Our target is the ArnR1-like winged helix-turn-helix domain-containing protein from Nitrosopumilus.

Target sequence: MYERSKHPRKGKYLNYEKIILEFLIKQEDDVTAVTIRIHTKISKSSFYEVLGRLRYYGYVDWIGEPQDWTSFVGITQKGKNYLKKFLLG

Starting minibinder: MSDEELKEAARRFTEKLLEELNAKYPVKVKLLDVKVKGKQLKAYFEASLNGKSKEVMVVFPKDIEGKKFKELARAAVKEIMEQAEKDFQ

A model of the two together, with the target as the first chain:
């Protein structure tokens, strides 16, 4: 059975997850996916996949249709807790 | 620099950028507004093609260096044009 948590690009995704969550935790409000992509500079092929994984894990809320470029994304409390553990070590 | 000066500088550059990019691409983008809220500068764009339109908001840090603002604004408008072209077929 294929599970998202067992994705073969684990190391690459870990870095992109950190980058997106670190960006989001600094924002005062939810921001659009366009905002996130231009600031993080993650490639289109990886960006929406990683953002979808963050939503699946409950680390972000991504409101609206998946991959909607105008939709708003925000970090959840679970995402903040995950980032804190990641930074600590 | 005051919030009003920042908004005016951002508006002036962004409108020149849009004049350049609108001449090259089928999607037409206009700048609807620039607002300062807290530590953020928010730019609101409208993209149109084929009788369809969408509004999208893009966030920049208020303390962003001018050179970096210019880079990110260009990246943002190009991303908006690409996504709108796909979406508004």
């Amino acid at each position: 059975m294929y599970e998202r948590s067992k994705h073969p690009r684990k190391g690459k995704y870990l870095n992109y997850e950190k980058i997106i969550l670190e960006f989001l935790i600094k924002q005062e409000d939810d921001v659009t996916a366009v905002t996130i992509r231009i600031h993080t500079k993650i490639s289109k092929s990886s960006f929406y996949e990683v953002l979808g994984r963050l939503r699946y894990y409950g680390y972000v809320d991504w409101i609206g249709e998946p991959q909607d470029w105008t939709s708003f994304v925000g970090i959840t409390q679970k995402g903040k807790n995950y980032l804190k553990k990641f930074l600590l070590g | 620099m005051s919030d009003e000066e920042l908004k005016e500088a951002a508006r002036r550059f962004t409108e020149k950028l849009l004049e350049e990019l609108n001449a090259k691409y089928p999607v037409k983008v206009k700048l609807l507004d620039v607002k300062v809220k807290g530590k953020q500068l928010k730019a609101y764009f409208e993209a149109s093609l084929n009788g369809k339109s969408k509004e999208v908001m893009v966030v920049f840090p208020k303390d962003i260096e001018g050179k970096k603002f210019k880079e990110l604004a260009r990246a943002a408008v190009k991303e908006i044009m690409e996504q709108a072209e796909k979406d508004f077929q």

Every structure here is computed, and every statement about binding is inferred from those models, never measured.

## Round 1: positions 37 and 83

We begin with arginine in place of binder Lys37, which pairs with target Asp29, and aspartate in place of Gln83, which rests against target Trp69. Predicted affinity rises, and this becomes our reference. Both contacts survive, and Asp83 adds salt bridges to target Arg37 and Lys44. An acid beside that positive patch is the likeliest explanation, though the mutations arrive together.

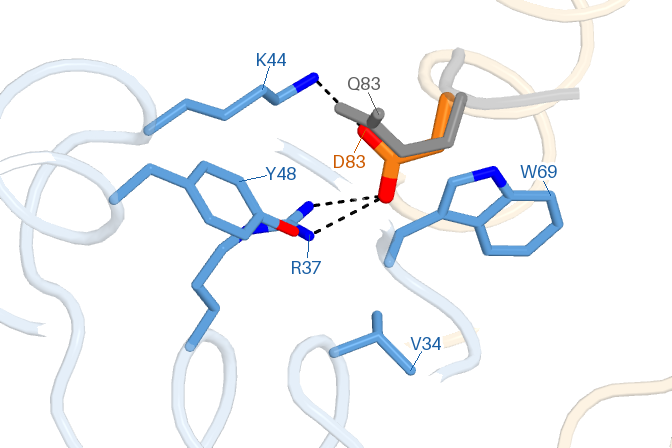
Aspartate replacing Gln83 near target Arg37, Lys44 and Trp69, with the old side chain gray, the new orange and target residues blue. Dashes in these pictures mark polar contacts in a single prediction; the description keeps to bonds found in a majority of the models.

## Round 2: positions 54, 57, 61 and 84

Glutamate goes in place of both Lys54 and Ala84, phenylalanine in place of Met57, and glutamine in place of Pro61. On the target, Lys54 pairs with Asp68, Ala84 meets Trp69, Met57 lies against Phe72, and Pro61 grazes His39. Predicted affinity falls sharply, and no reliable complex emerges. Glu54 facing an acid could be responsible, as could crowding at 57 or 84.

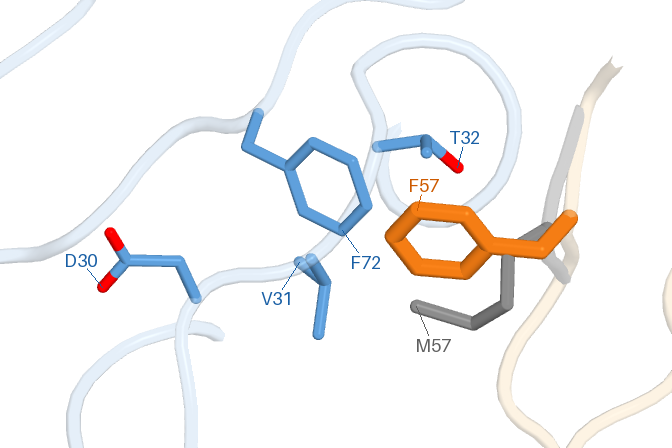
Phenylalanine replacing Met57, overlaid on the reference pose near target Thr32 and Phe72.

## Round 3: positions 16 and 79

Next comes arginine in place of Lys16, which has no lasting target contact, and leucine in place of Glu79, which pairs with target Arg37 and touches Ile38. The pair is predicted to weaken binding. Leu79 leans on both residues without a salt bridge, while binder Lys86 now sits near target Lys44. That repulsion may contribute, but the cause is unresolved.

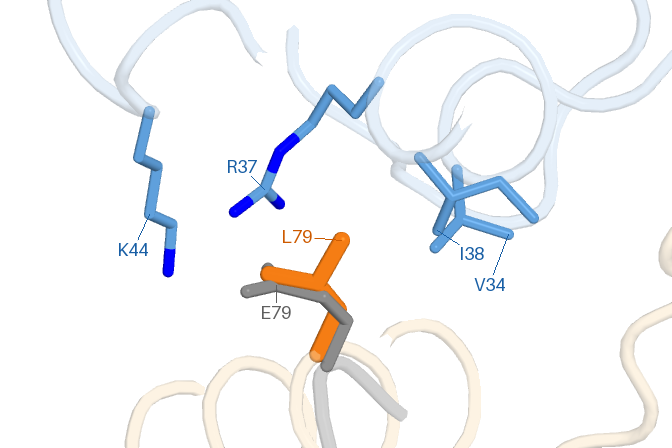
Leucine replacing Glu79 beside target Arg37 and Ile38.

## Round 4: positions 37 and 84

Now take tyrosine in place of binder Arg37, the partner of target Asp29, and histidine in place of Ala84, which meets target Trp69. Predicted affinity falls steeply, with no trustworthy pose. Tyrosine cannot make the salt bridge, and histidine may be too large beside the tryptophan ring.

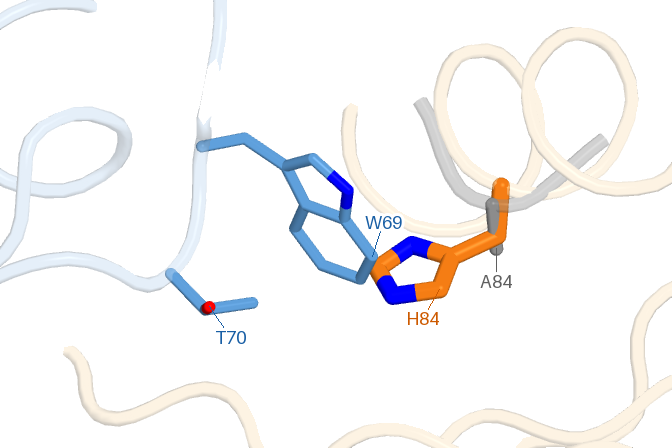
Histidine replacing Ala84, overlaid on the reference pose near target Trp69 and Thr70.

## Round 5: positions 23, 40, 57 and 86

Here we have glycine in place of Ala23, arginine in place of Gln40, valine in place of Met57, and glutamate in place of Lys86. Ala23 and Lys86 lack steady target contacts. Gln40 touches target Gln27 and Glu28, while Met57 meets target Phe72 and makes backbone hydrogen bonds to Thr32 and Thr35.

The set is predicted to strengthen binding, so it becomes the reference. Arg40 adds a hydrogen bond to the backbone of target Lys26, and Val57 keeps methionine's contacts. Glu86 takes over from binder Glu82 in pairing with target Lys44, and binder Glu71 now pairs with target Lys41. Better polar matching probably helps, as may valine's preference for strands, but no mutation is isolated.

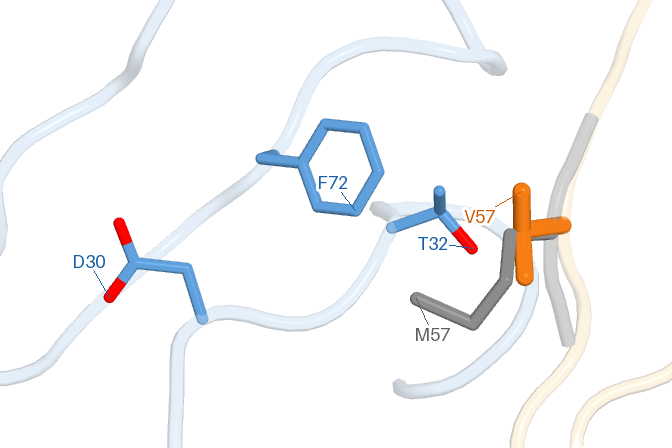
Valine replacing Met57 near target Thr32 and Phe72.

## Round 6: positions 55, 72, 76 and 83

Consider lysine in place of Glu55, tyrosine in place of Leu72, glutamate in place of Ala76, and leucine in place of Asp83. On the target, Glu55 brushes Thr70, Leu72 and Ala76 cover Ile38, and Asp83 bridges Arg37 and Lys44.

Predicted affinity falls a long way. Tyr72 and Glu76 actually reach more of the target, including His39, but the salt bridges at 83 vanish, as does binder Val57's backbone bond to target Thr35. Presumably the added contacts cannot repay the lost charge pairing and disturbed strand.

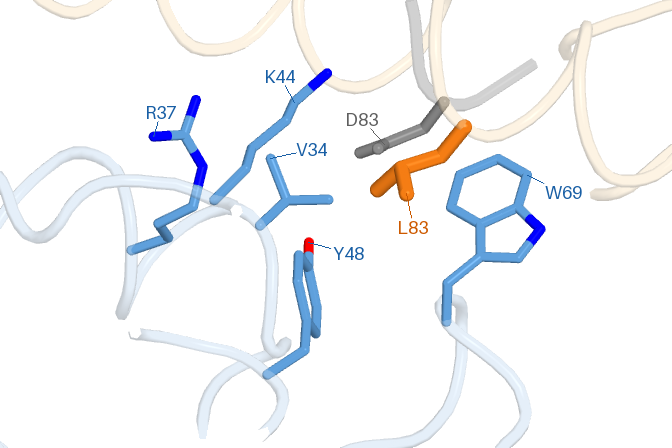
Leucine replacing Asp83 among target Arg37, Lys44 and Trp69.

## Round 7: positions 79 and 88

This time it is asparagine in place of Glu79, the partner of target Arg37, and tryptophan in place of Phe88, which has no steady target contact. Predicted affinity falls. Asn79 only skims the target, perhaps because it offers neither charge nor much nonpolar surface. Trp88 reaches target Trp69, but binder Lys54 loses that ring, so one contact may simply displace another.

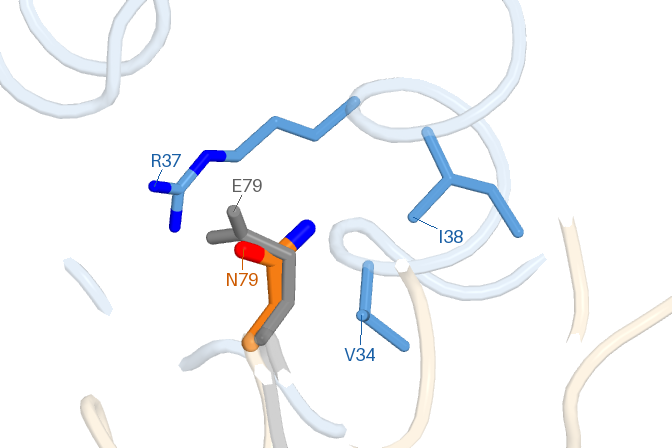
Asparagine replacing Glu79 near target Val34, Arg37 and Ile38.

## Round 8: positions 39, 60, 80 and 84

We put arginine in place of Lys39, leucine in place of Phe60, glutamate in place of Ile80, and valine in place of Ala84. Lys39 makes a backbone hydrogen bond with target Glu28, Phe60 grazes target Ile38 and His39, and Ile80 and Ala84 flank target Trp69. These mutations are predicted to weaken binding greatly, leaving no dependable pose. Charge and extra bulk against Trp69 are plausible culprits.

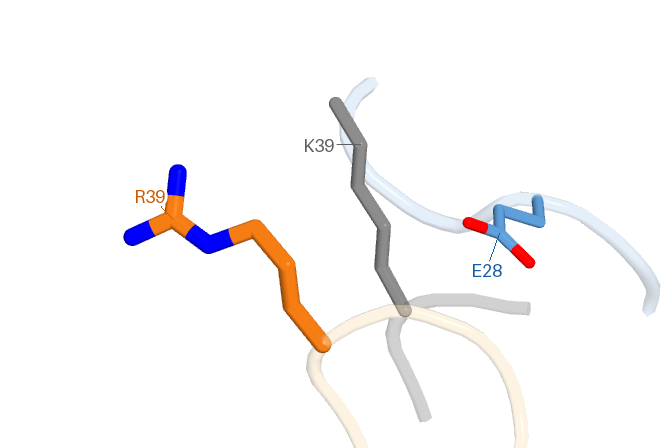
Arginine replacing Lys39, overlaid on the reference pose near target Glu28.

## Round 9: positions 40, 57, 58 and 86

Try serine in place of Arg40, tryptophan in place of Val57, lysine in place of Val58, and glutamine in place of Glu86. On the target, Arg40 holds Lys26 through Glu28, Val57 meets Thr32, Thr35 and Phe72, Val58 brushes Val34 and Ile38, and Glu86 pairs with Lys44. Down goes predicted affinity, by a wide margin, and the model finds no convincing arrangement. Bulk and charge in this strand may disrupt its backbone bonds, though shortening Arg40 could also matter.

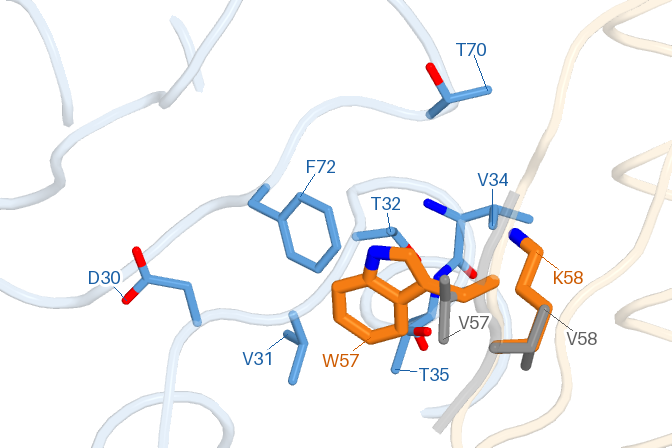
Tryptophan and lysine replacing Val57 and Val58, overlaid on the reference pose near target Thr32, Val34, Thr35 and Phe72.

## Round 10: positions 42, 71, 72 and 88

The mutations are tyrosine in place of Lys42, aspartate in place of Glu71, glycine in place of Leu72, and valine in place of Phe88. Lys42 pairs with target Asp29, Glu71 with target Lys41, and Leu72 covers target Ile38; Phe88 has no regular partner. Predicted affinity falls heavily, with no credible complex. Glycine may uncover Ile38 and loosen the binder's helix, while tyrosine forfeits a salt bridge.

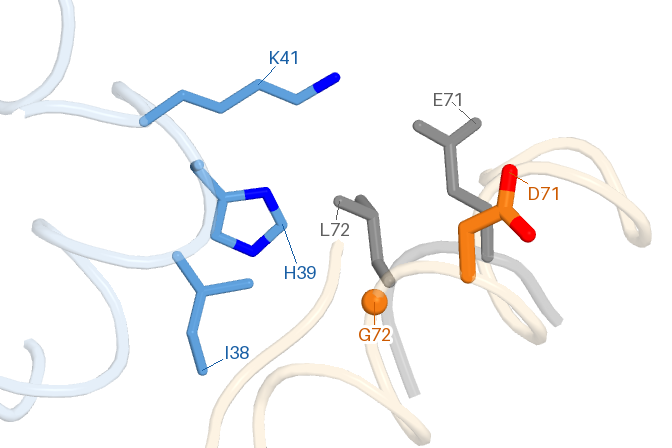
Glycine replacing Leu72 and aspartate replacing Glu71 near target Ile38, His39 and Lys41.

## Round 11: positions 79 and 87

We return to leucine in place of Glu79, the partner of target Arg37, now with glutamate in place of Asp87, which hydrogen-bonds to target Trp69. Predicted affinity holds about level, and the reference stays. Glu87 keeps the hydrogen bond, and Leu79 nestles against target Arg37 and Ile38. Nonpolar contact may offset the missing salt bridge, so leucine alone is a doubtful explanation for round 3.

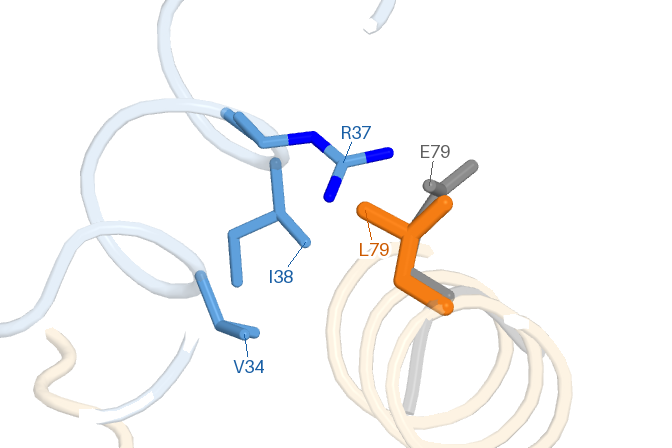
Leucine replacing Glu79 near target Val34, Arg37 and Ile38.

## Round 12: positions 58 and 88

Next is isoleucine in place of Val58, which lightly touches target Thr32, Val34, Thr35 and Ile38, and lysine in place of Phe88, which makes no steady contact. The predicted result is much weaker binding, without a reliable pose. The contacts do not explain this. Perhaps position 58 has no spare room, or Phe88 supports the binder's own fold.

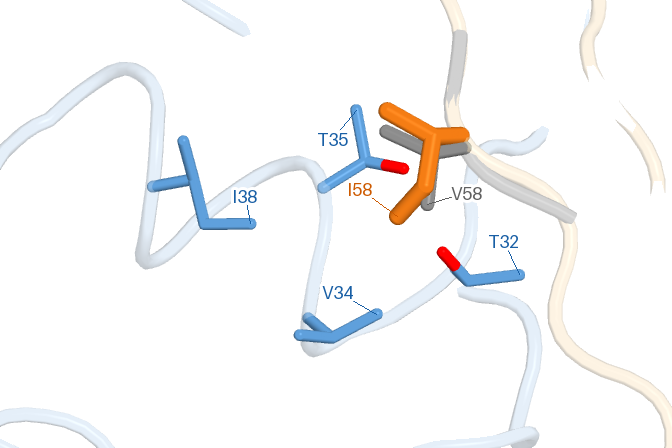
Isoleucine replacing Val58 near target Thr32, Val34, Thr35 and Ile38.

## Round 13: positions 37, 54, 56 and 72

Glutamate goes in place of binder Arg37, alanine in place of both Lys54 and Val56, and tyrosine in place of Leu72. On the target, our Arg37 now only grazes Glu28, Lys54 pairs with Asp68, Lys54 and Val56 touch Trp69 and Thr70, and Leu72 covers Ile38.

Predicted affinity falls. The alanines retain only target Trp69, Tyr72 shifts to target His39, and Glu37 has no steady partner. Binder Lys42 also loses target Asp29, and binder Arg40 loses target Lys26 and Glu28. This general thinning of the interface probably accounts for the drop.

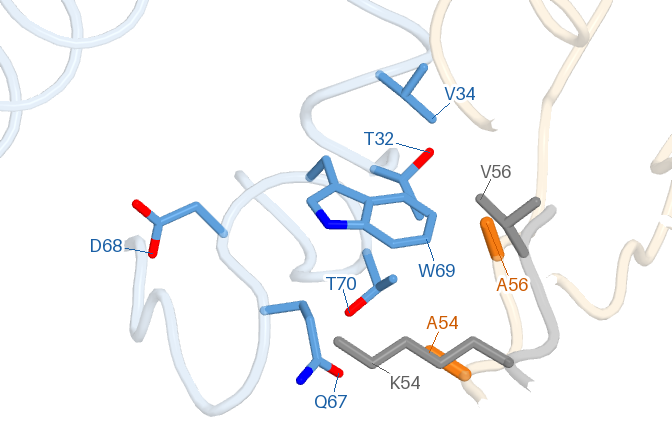
Alanines replacing Lys54 and Val56 near target Thr32, Asp68, Trp69 and Thr70.

## Round 14: positions 77 and 79

Here is alanine in place of Val77, which has no lasting target contact, with leucine in place of Glu79, the partner of target Arg37. Predicted affinity is essentially unchanged, so we keep the reference. Leu79 lies along that arginine, and binder Val56 gains target Val34. Again, the salt bridge looks replaceable.

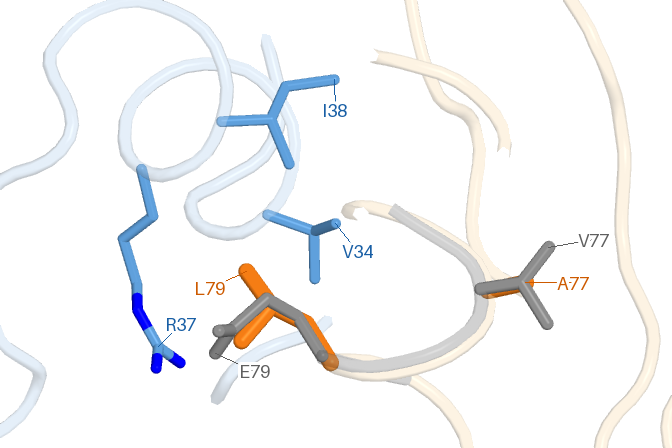
Leucine replacing Glu79 and alanine replacing Val77, with target Val34, Arg37 and Ile38.

## Round 15: positions 58 and 86

Now lysine goes in place of both Val58, which brushes target Val34 and Ile38, and Glu86, which pairs with target Lys44. This is predicted to weaken binding severely, and no clear pose survives. Earlier references docked with Lys86, so suspicion falls mainly on a long, charged side chain at 58.

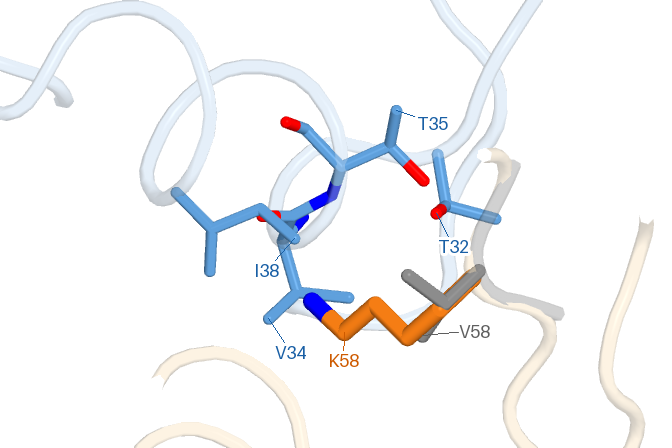
Lysine replacing Val58, overlaid on the reference pose near target Thr32, Val34, Thr35 and Ile38.

## Round 16: positions 68 and 86

Take glutamate in place of Lys68, which sits near the like charge of target Lys41, and glutamine in place of Glu86, the partner of target Lys44. Predicted affinity hardly moves, and the reference stands. Glu68 finds no steady partner, and Gln86 only skims target Lys44. Removing a repulsion may balance losing an attraction, or both may matter little.

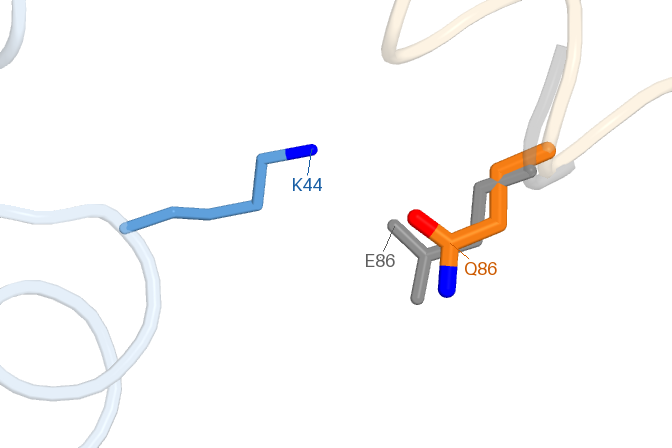
Glutamine replacing Glu86 beside target Lys44.

## What this target wants

The best design by prediction comes from round 5, carrying Gly23, Arg37, Arg40, Val57, Asp83 and Glu86 from rounds 1 and 5.

Final sequence: MSDEELKEAARRFTEKLLEELNGKYPVKVKLLDVKVRGKRLKAYFEASLNGKSKEVVVVFPKDIEGKKFKELARAAVKEIMEDAEEDFQ

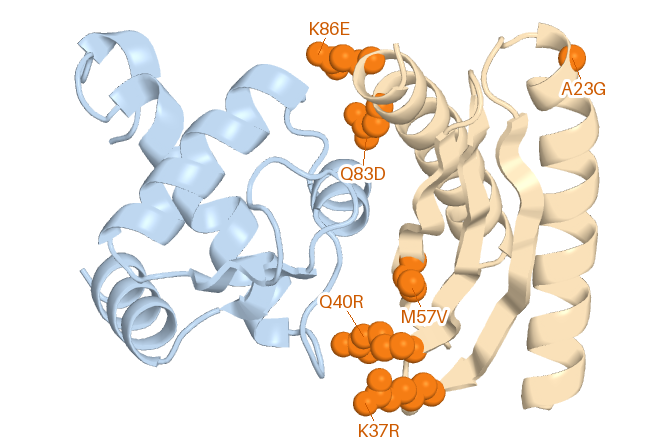
The final complex, with the target pale blue, the binder pale orange and side chains that differ from the start as orange spheres.

Because mutations always come in groups, lessons about single positions remain inferences. The predictions favor a binder strand with compact valines at 56 through 59, whose backbone at 57 and 59 hydrogen-bonds to target Thr32, Thr35 and His39. They favor nonpolar cover for target Ile38 from Leu72 and Ala76, and for target Trp69 from Val56, Ile80 and a small Ala84.

Around that center, they favor matched polar partners: binder Arg40 at target Lys26 through Glu28, Lys42 at target Asp29, Lys54 at target Asp68, Glu71 at target Lys41, and Asp83 between target Arg37 and Lys44. Binder position 79 can take glutamate or leucine, 87 either acid, and the charge at 86 appears negotiable.

What the predictions suggest avoiding is aromatic bulk at 57, anything larger at 58 or 84, tyrosine or glycine at 72, and stripping the side chains that hold target Asp68 and Trp69. Every variant replacing Phe88 also fares worse, so it is safer kept despite having no steady target contact.